# Side-chain recognition between a minibinder and MJ0498

The target was the uncharacterized protein MJ0498 from Methanocaldococcus jannaschii.

Target sequence: MMKKTKVIVLAENALTTPGKLVRYINTLNQPVIVKETCFGAYIEGEEELVDKLAQEIRNYERNRIFCKDRGYAIWDKRRCRAFRGGGPREGFHQLEAEQAVLDKIGLALDKIDKEGIKPMEEVLAKENELIKRETKIPVEEFKNIIEKVLGSKNEA

Starting binder sequence: SREAALFDARRIHRISRSVAEYRHSGERAISLFKQIMAETIELEPNALVDQHALEDFRQAKREYQ

Every structure and effect on binding described here was computed rather than measured.

## Q35W, A38E and D50Y

Binder Gln35 hydrogen-bonded to the backbone of target Gly116 and Lys118, Ala38 touched target Lys126, and Asp50 lay near the like-charged target Glu134. Mutating all three was strongly disfavored by the calculation, so the starting design remained the baseline. No reliable complex emerged. Tryptophan may not have fitted the glutamine's site, but no mutation was isolated.

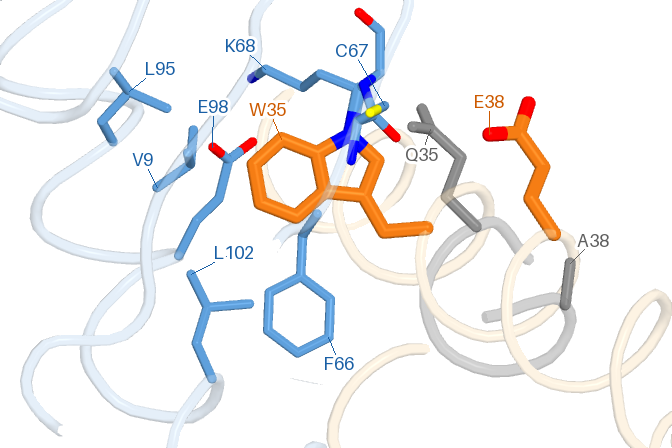
Q35W and A38E near target Phe66, Lys68 and Glu98, with the old binder overlaid on the new pose (old side chains gray, new orange, target residues blue). Only one of the repeated predictions is pictured each time, with dashes for its possible hydrogen bonds; a bond that most other predictions lack is treated as absent in the text.

## Y22Q and S31R

Binder Tyr22 hydrogen-bonded to target Gln55, and Ser31 to the target's Lys118 backbone. This candidate was predicted to bind more tightly and became the baseline. Gln22 bonded to the backbone of target Cys67, while Arg31 kept serine's bond and lay against target Ile117, Pro119, Met120 and Val123. Arginine's long aliphatic stem plausibly covered this nonpolar patch better, though either mutation could have contributed.

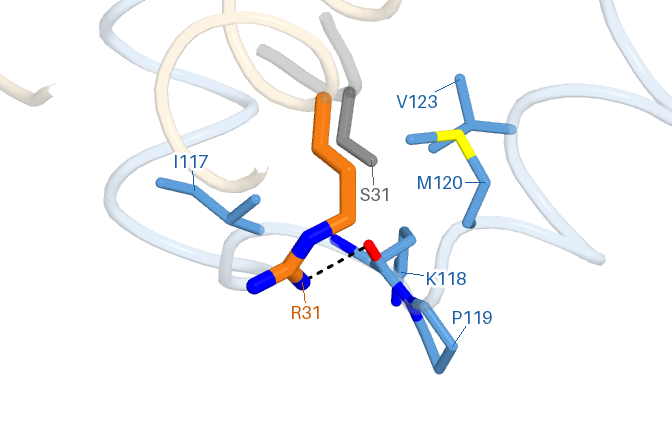
S31R beside target Ile117, Lys118, Pro119, Met120 and Val123.

## I12Y, R31E and L48M

Binder Ile12 touched target Val101, Arg31 covered the target's Ile117 loop, and Leu48 grazed target Glu134. Computed binding fell sharply. The binder shifted, with Tyr12 adding target Lys104 and Ile105 and Met48 meeting target Ile137. Glu31 retained only target Met120, so a lost hold on the loop was one possible cause, and tyrosine's bulk another.

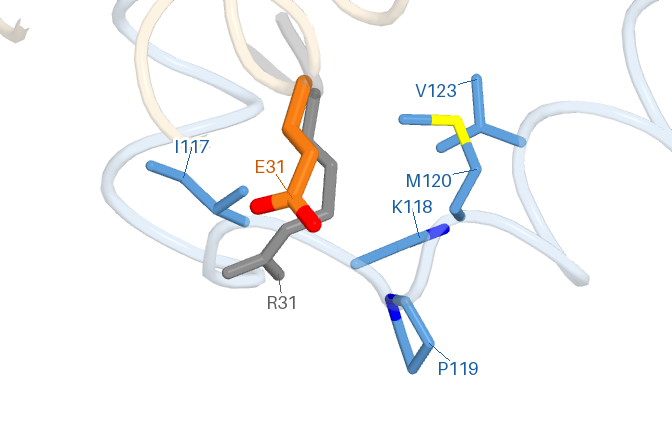
R31E with target Ile117, Lys118 and Met120.

## S16L, I30L and Q51H

Binder Ser16 and Gln51 brushed target Ile105 and Glu134, respectively, while Ile30 rested on target Met120. The candidate was predicted to bind far more weakly. Leu16, Leu30 and His51 met target Ile105, Met120 and Val139, but the binder moved and its Ile15 left target Leu102 and Ile105. The larger Leu16 may have displaced its neighbor.

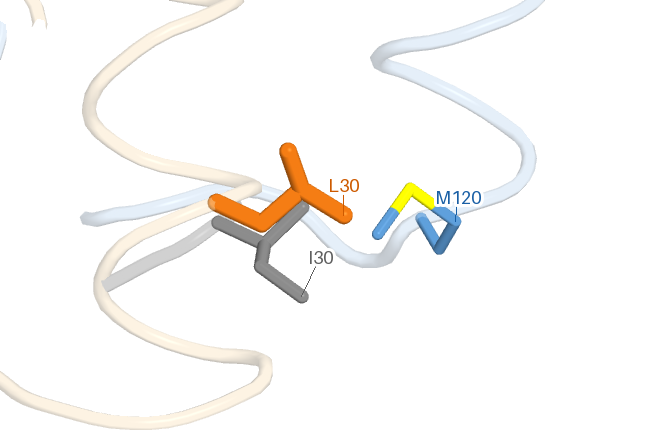
I30L next to target Met120.

## S18T and E39V

Binder Ser18 skimmed target Cys67. Binder Glu39 touched target Ala108 and Ile112 and formed a salt bridge with Lys111, close to the target's acidic Glu115. Computed binding hardly changed, and the baseline stood. Thr18 made no lasting contact, while Val39 touched Ala108 and Lys111. Relief of repulsion perhaps offset the lost bridge, as might a new one from binder Glu42 to Lys111.

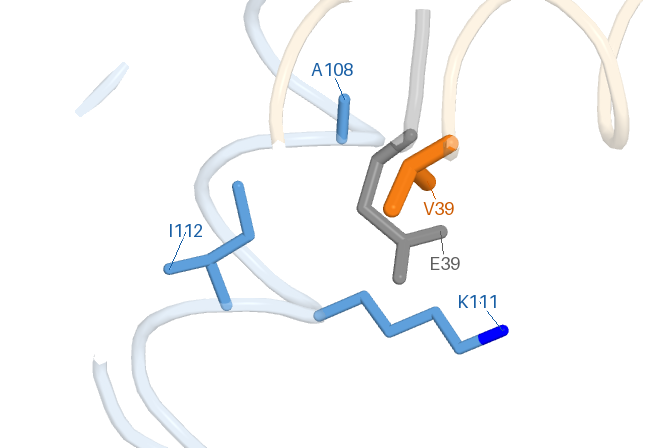
E39V with target Ala108, Lys111 and Ile112.

## R28L, I36L and E39V

Binder Arg28 lay on target Ile117, Ile36 on target Ile105, Leu109 and Ile112, and Glu39 paired with target Lys111. The calculation showed no clear preference, so the mutations were not kept. Leu28 retained Ile117, Leu36 added target Ala108, and Val39 again gave up the bridge. Similar nonpolar coverage seemed sufficient.

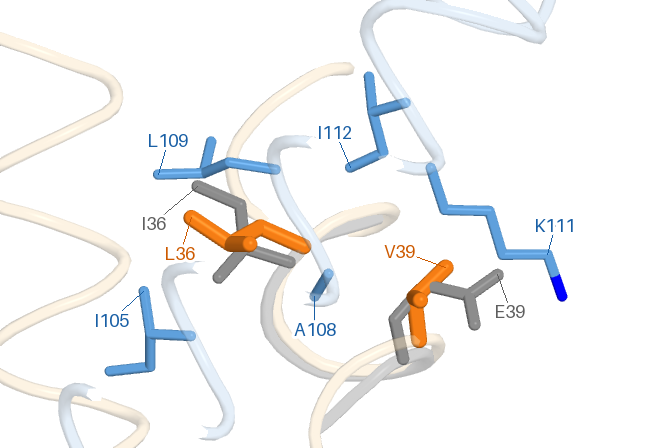
I36L and E39V along target Ile105, Ala108, Leu109, Lys111 and Ile112.

## I12Y, Q22F and R28L

Binder Ile12 contacted target Val101, Gln22 the target's Cys67 backbone, and Arg28 target Ile117. These mutations were expected to hurt, with some uncertainty. Tyr12 again reached target Lys104 and Ile105, Phe22 traded a hydrogen bond for contact with target Arg58, and Leu28 only grazed Ile117. Both Tyr12 candidates separated binder Ile15 from target Leu102, suggesting crowding by the ring.

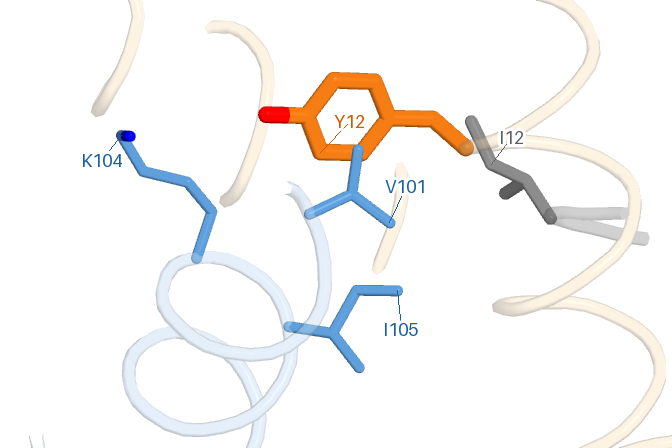
I12Y facing target Val101, Lys104 and Ile105.

## D8I and V49N

Binder Asp8 sat against target Val101, and Val49 scarcely reached target Glu134. Predicted binding stayed level, and neither mutation was adopted. The binder shifted and neither new side chain held a contact, which suggested that both positions were peripheral.

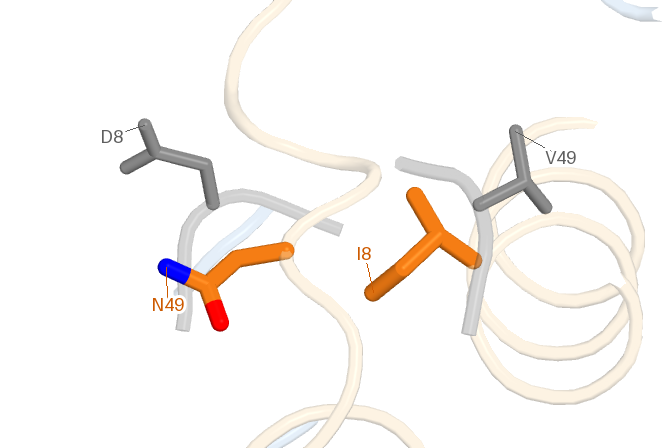
V49N and D8I, with the old binder overlaid on the new pose and no target residue near enough to draw.

## E27Y, Q35W and I36Y

Binder Glu27 touched target Met120, Gln35 bonded to the target's loop backbone, and Ile36 nestled among target Ile105, Leu109 and Ile112. The calculation heavily disfavored this candidate and could not place it reliably. Q35W had now accompanied that result twice, implicating tryptophan, although Tyr36 could also have overfilled an aliphatic site.

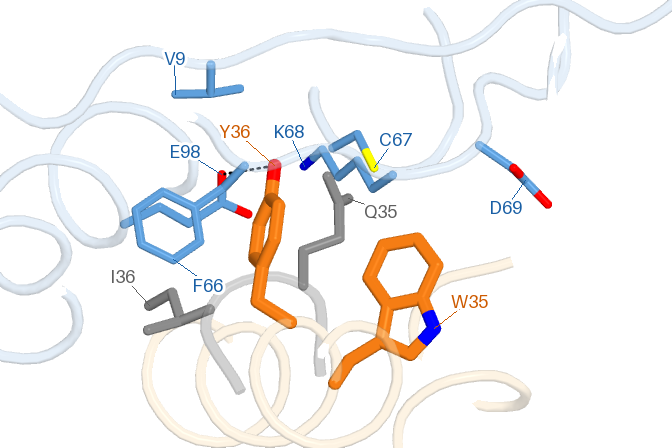
I36Y and Q35W near target Phe66, Lys68 and Glu98, with the old binder overlaid on the new pose.

## A38L and E39A

Binder Ala38 lightly touched target Lys126 and Leu130, and Glu39 bridged to target Lys111. Computed binding was essentially unchanged, as was the baseline. In a shifted pose, Leu38 leaned on target Lys126 and Glu127, while Ala39 kept only target Ala108. Binder Glu42 again took over the Lys111 bridge, possibly compensating.

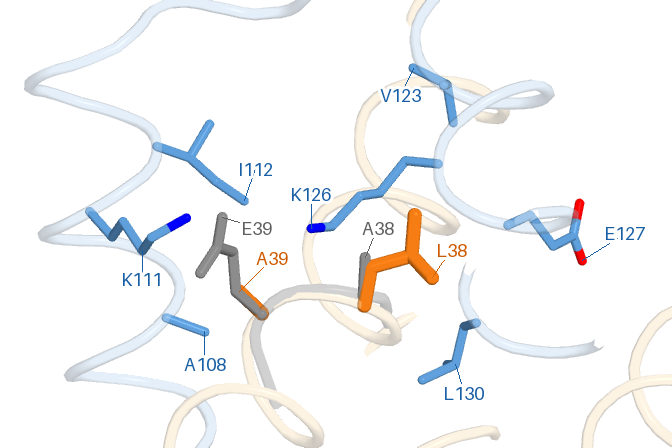
E39A and A38L with target Ala108, Lys111, Lys126 and Glu127.

## Q35E and E39W

Binder Gln35 bonded to the backbone of target Gly116 and Lys118, and Glu39 paired with target Lys111. The candidate was predicted to bind about equally well and was set aside. The binder moved, Glu35 kept the Lys118 bond, and Trp39 spread over target Ala108, Lys111, Ile112 and Glu115. Glutamate's resemblance to glutamine probably preserved the fit.

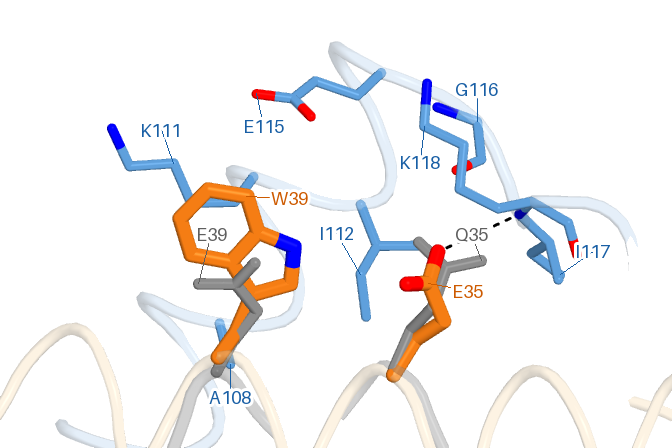
Q35E and E39W near target Lys111, Ile112, Glu115 and Lys118.

## I15L and R58I

Binder Ile15 rested on target Leu102 and Ile105, whereas binder Arg58 had no stable partner. The mutations were expected neither to help nor to hurt, and were dropped. After a shift, Leu15 kept both contacts and added target Glu98, and Ile58 met target Glu134 and Thr135. Leucine apparently served as well as its isomer.

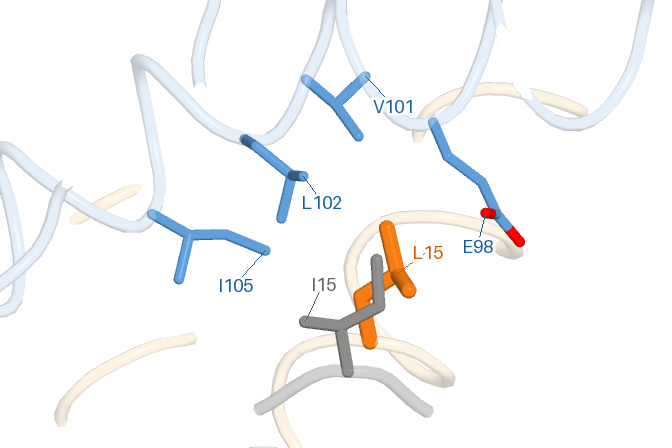
I15L among target Glu98, Val101, Leu102 and Ile105.

## D50R and K61R

On the binder's third helix, Asp50 grazed target Glu134 and Lys61 lacked a lasting contact. Computed binding went up, and both mutations entered the baseline. Arg50 formed a salt bridge with Glu134, while Arg61 bridged to target Glu127 and hydrogen-bonded to target Asn128. Binder Leu54 and Arg58 settled onto target Leu130 and Ile131. Complementary charge likely drew this helix toward the target's glutamates.

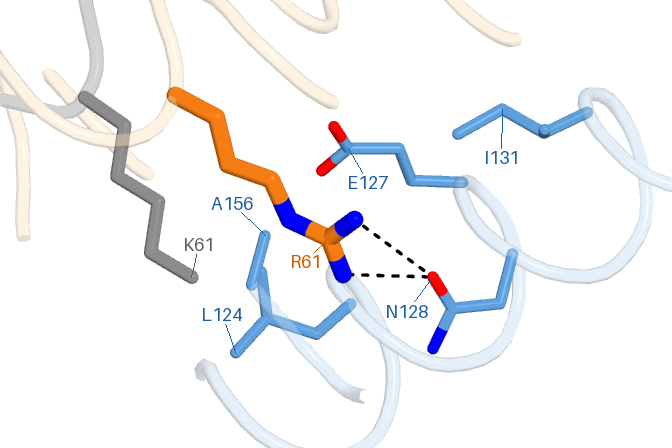
K61R with target Leu124, Glu127, Asn128 and Ile131.

## K34L, I36L and R61K

Binder Lys34 and Arg61 both bridged to target Glu127, and Ile36 touched target Leu109 and Ile112. The calculation slightly favored this candidate, which became the baseline. Leu34 made only glancing contacts, Leu36 added target Ile105 and Ala108, and the restored Lys61 kept the bridge while bonding to the target's Leu124 backbone. Fuller packing may have helped, although I36L had earlier appeared in a neutral candidate.

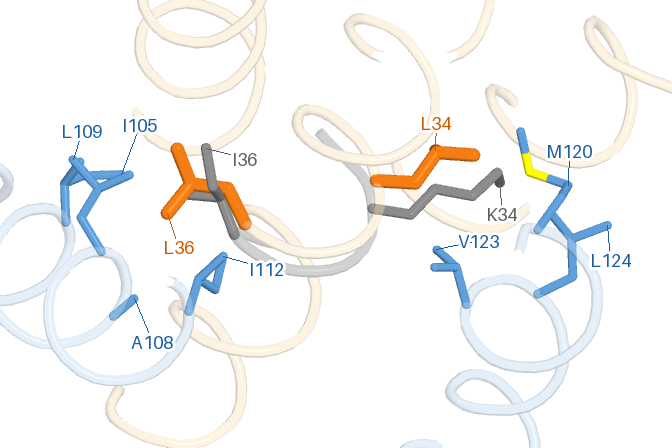
I36L and K34L with target Ile105, Ala108, Ile112, Val123 and Leu124.

## R31Q, T40V and K61R

Binder Arg31 bonded to the backbone of target Ile117 and Lys118, Thr40 touched target Lys104 and Ile105, and Lys61 paired with target Glu127. Predicted binding held steady, leaving the baseline in place. Val40 and Arg61 kept those partners, but Gln31 touched only target Met120. The contacts did not explain why losing the loop bonds cost so little.

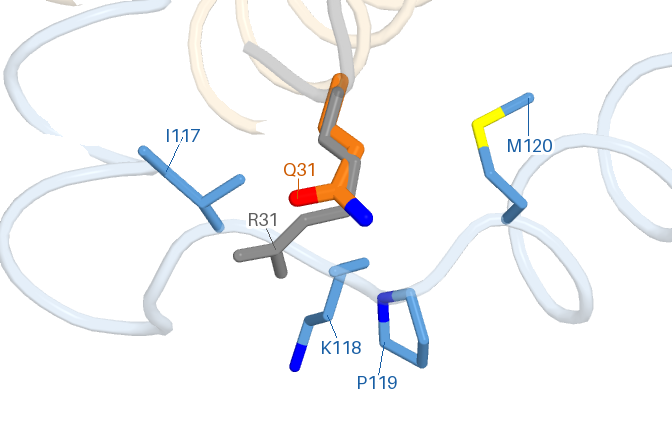
R31Q beside target Ile117, Lys118, Pro119 and Met120.

## H24F, L34W and E42Q

Binder His24 brushed target Ile117, Leu34 skimmed target Met120, Val123 and Leu124, and the Glu42 backbone bonded to target Arg133. This candidate was predicted to bind more weakly. Phe24 and Trp34 pressed closer to the same partners, and Gln42 bonded to target Lys126. However, binder Ile30 and Leu32 lost Met120 and Ile117, so the rings may have displaced existing packing.

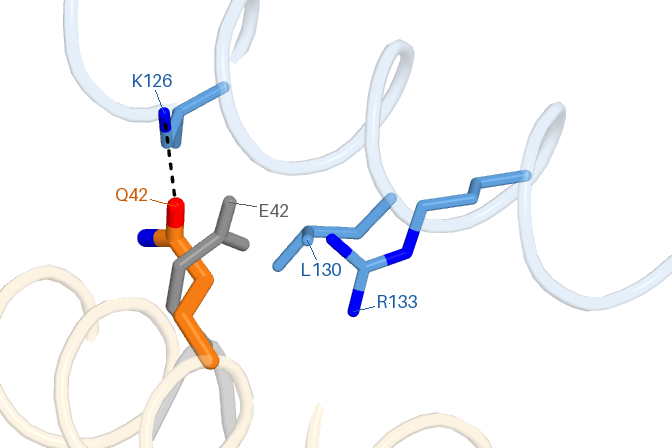
E42Q with target Lys126, Leu130 and Arg133.

## R23I and I30W

Binder Arg23 hydrogen-bonded to target Asn63 and touched target Leu109, despite lying near target Arg62, while Ile30 rested on target Met120. Computed binding probably went down. Ile23 merely grazed target Arg58, and Trp30 hardly reached Met120. The lost bond and packing seemingly outweighed any relief of charge repulsion.

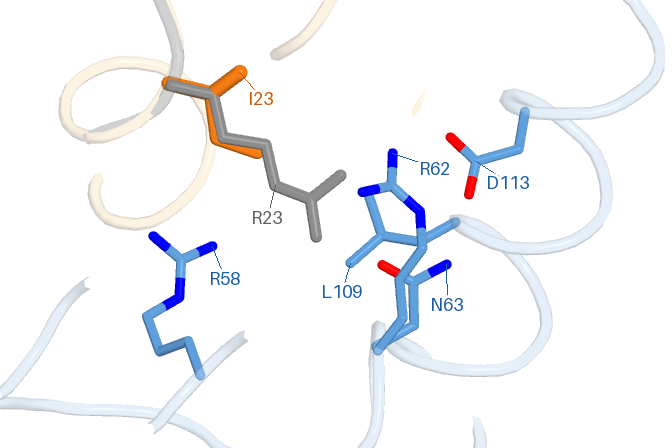
R23I near target Arg58, Arg62, Asn63 and Leu109.

## E39D and E44W

Binder Glu39 bridged to target Lys111 and Lys126, and Glu44 to target Lys104. The calculation was indifferent to the pair, which was not retained. Asp39 preserved both bridges, while Trp44 lay against target Val101 and Lys104, perhaps replacing charge attraction with buried surface.

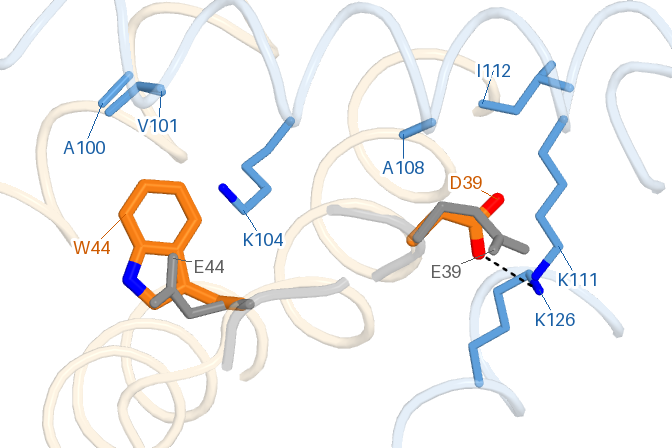
E39D and E44W with target Val101, Lys104, Lys111 and Lys126.

## L34F and Q59E

Binder Leu34 lightly contacted target Met120, Val123 and Leu124, and Gln59 had no regular partner. Predicted binding was about the same, so the baseline stayed. Phe34 settled on Val123 and Leu124, and Glu59 remained free. Closer packing there appeared to add little.

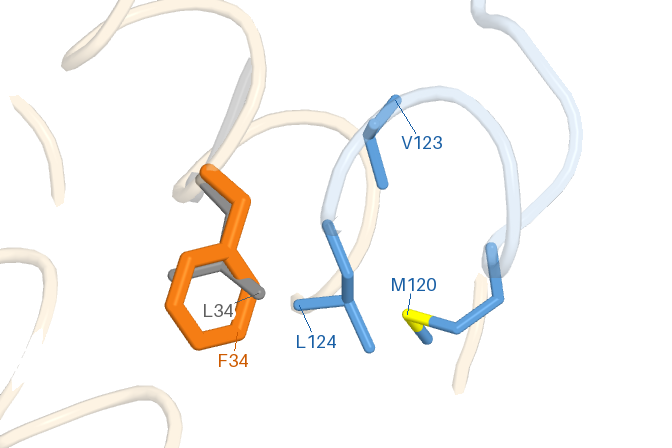
L34F facing target Met120, Val123 and Leu124.

## The resulting design and the target's preferences

The best design carried Y22Q, S31R, K34L, I36L and D50R. It was predicted to bind far more tightly than the start, through a confidently modelled interface.

Final binder sequence: SREAALFDARRIHRISRSVAEQRHSGERAIRLFLQLMAETIELEPNALVRQHALEDFRQAKREYQ

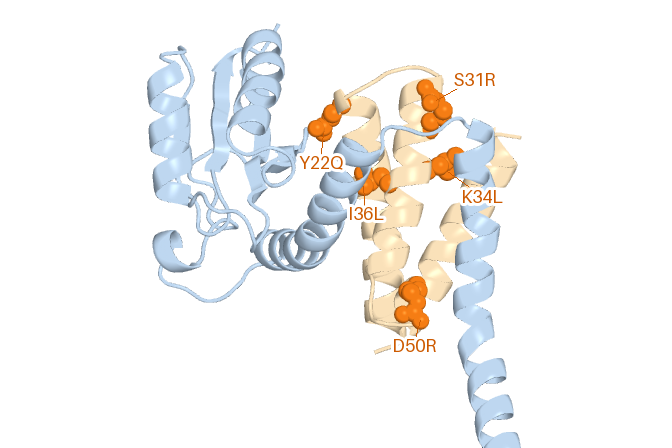
The final complex, with the target pale blue, the binder pale orange and side chains that differ from the start as orange spheres.

The predictions favored an aliphatic core, with binder Ile15, Val19, Leu32 and Leu36 covering the target helix from Val101 to Ile112. Around it, they favored flexible polar side chains that reached target backbone: Gln22 at Cys67, and Arg31 and Gln35 at the loop around Ile117, although glutamine at 31 and glutamate at 35 were tolerated. They also favored a basic third helix, with binder Arg50 facing target Glu134, and binder Arg58 and either lysine or arginine at 61 facing target Glu127. Binder position 39 accepted varied sizes and did not need its charge.

The calculation disfavored candidates with large aromatics at binder positions 12, 30, 35 or 36, leucine at 16, or glutamate at 31. Because mutations always came in groups, these preferences remained inferences about individual positions.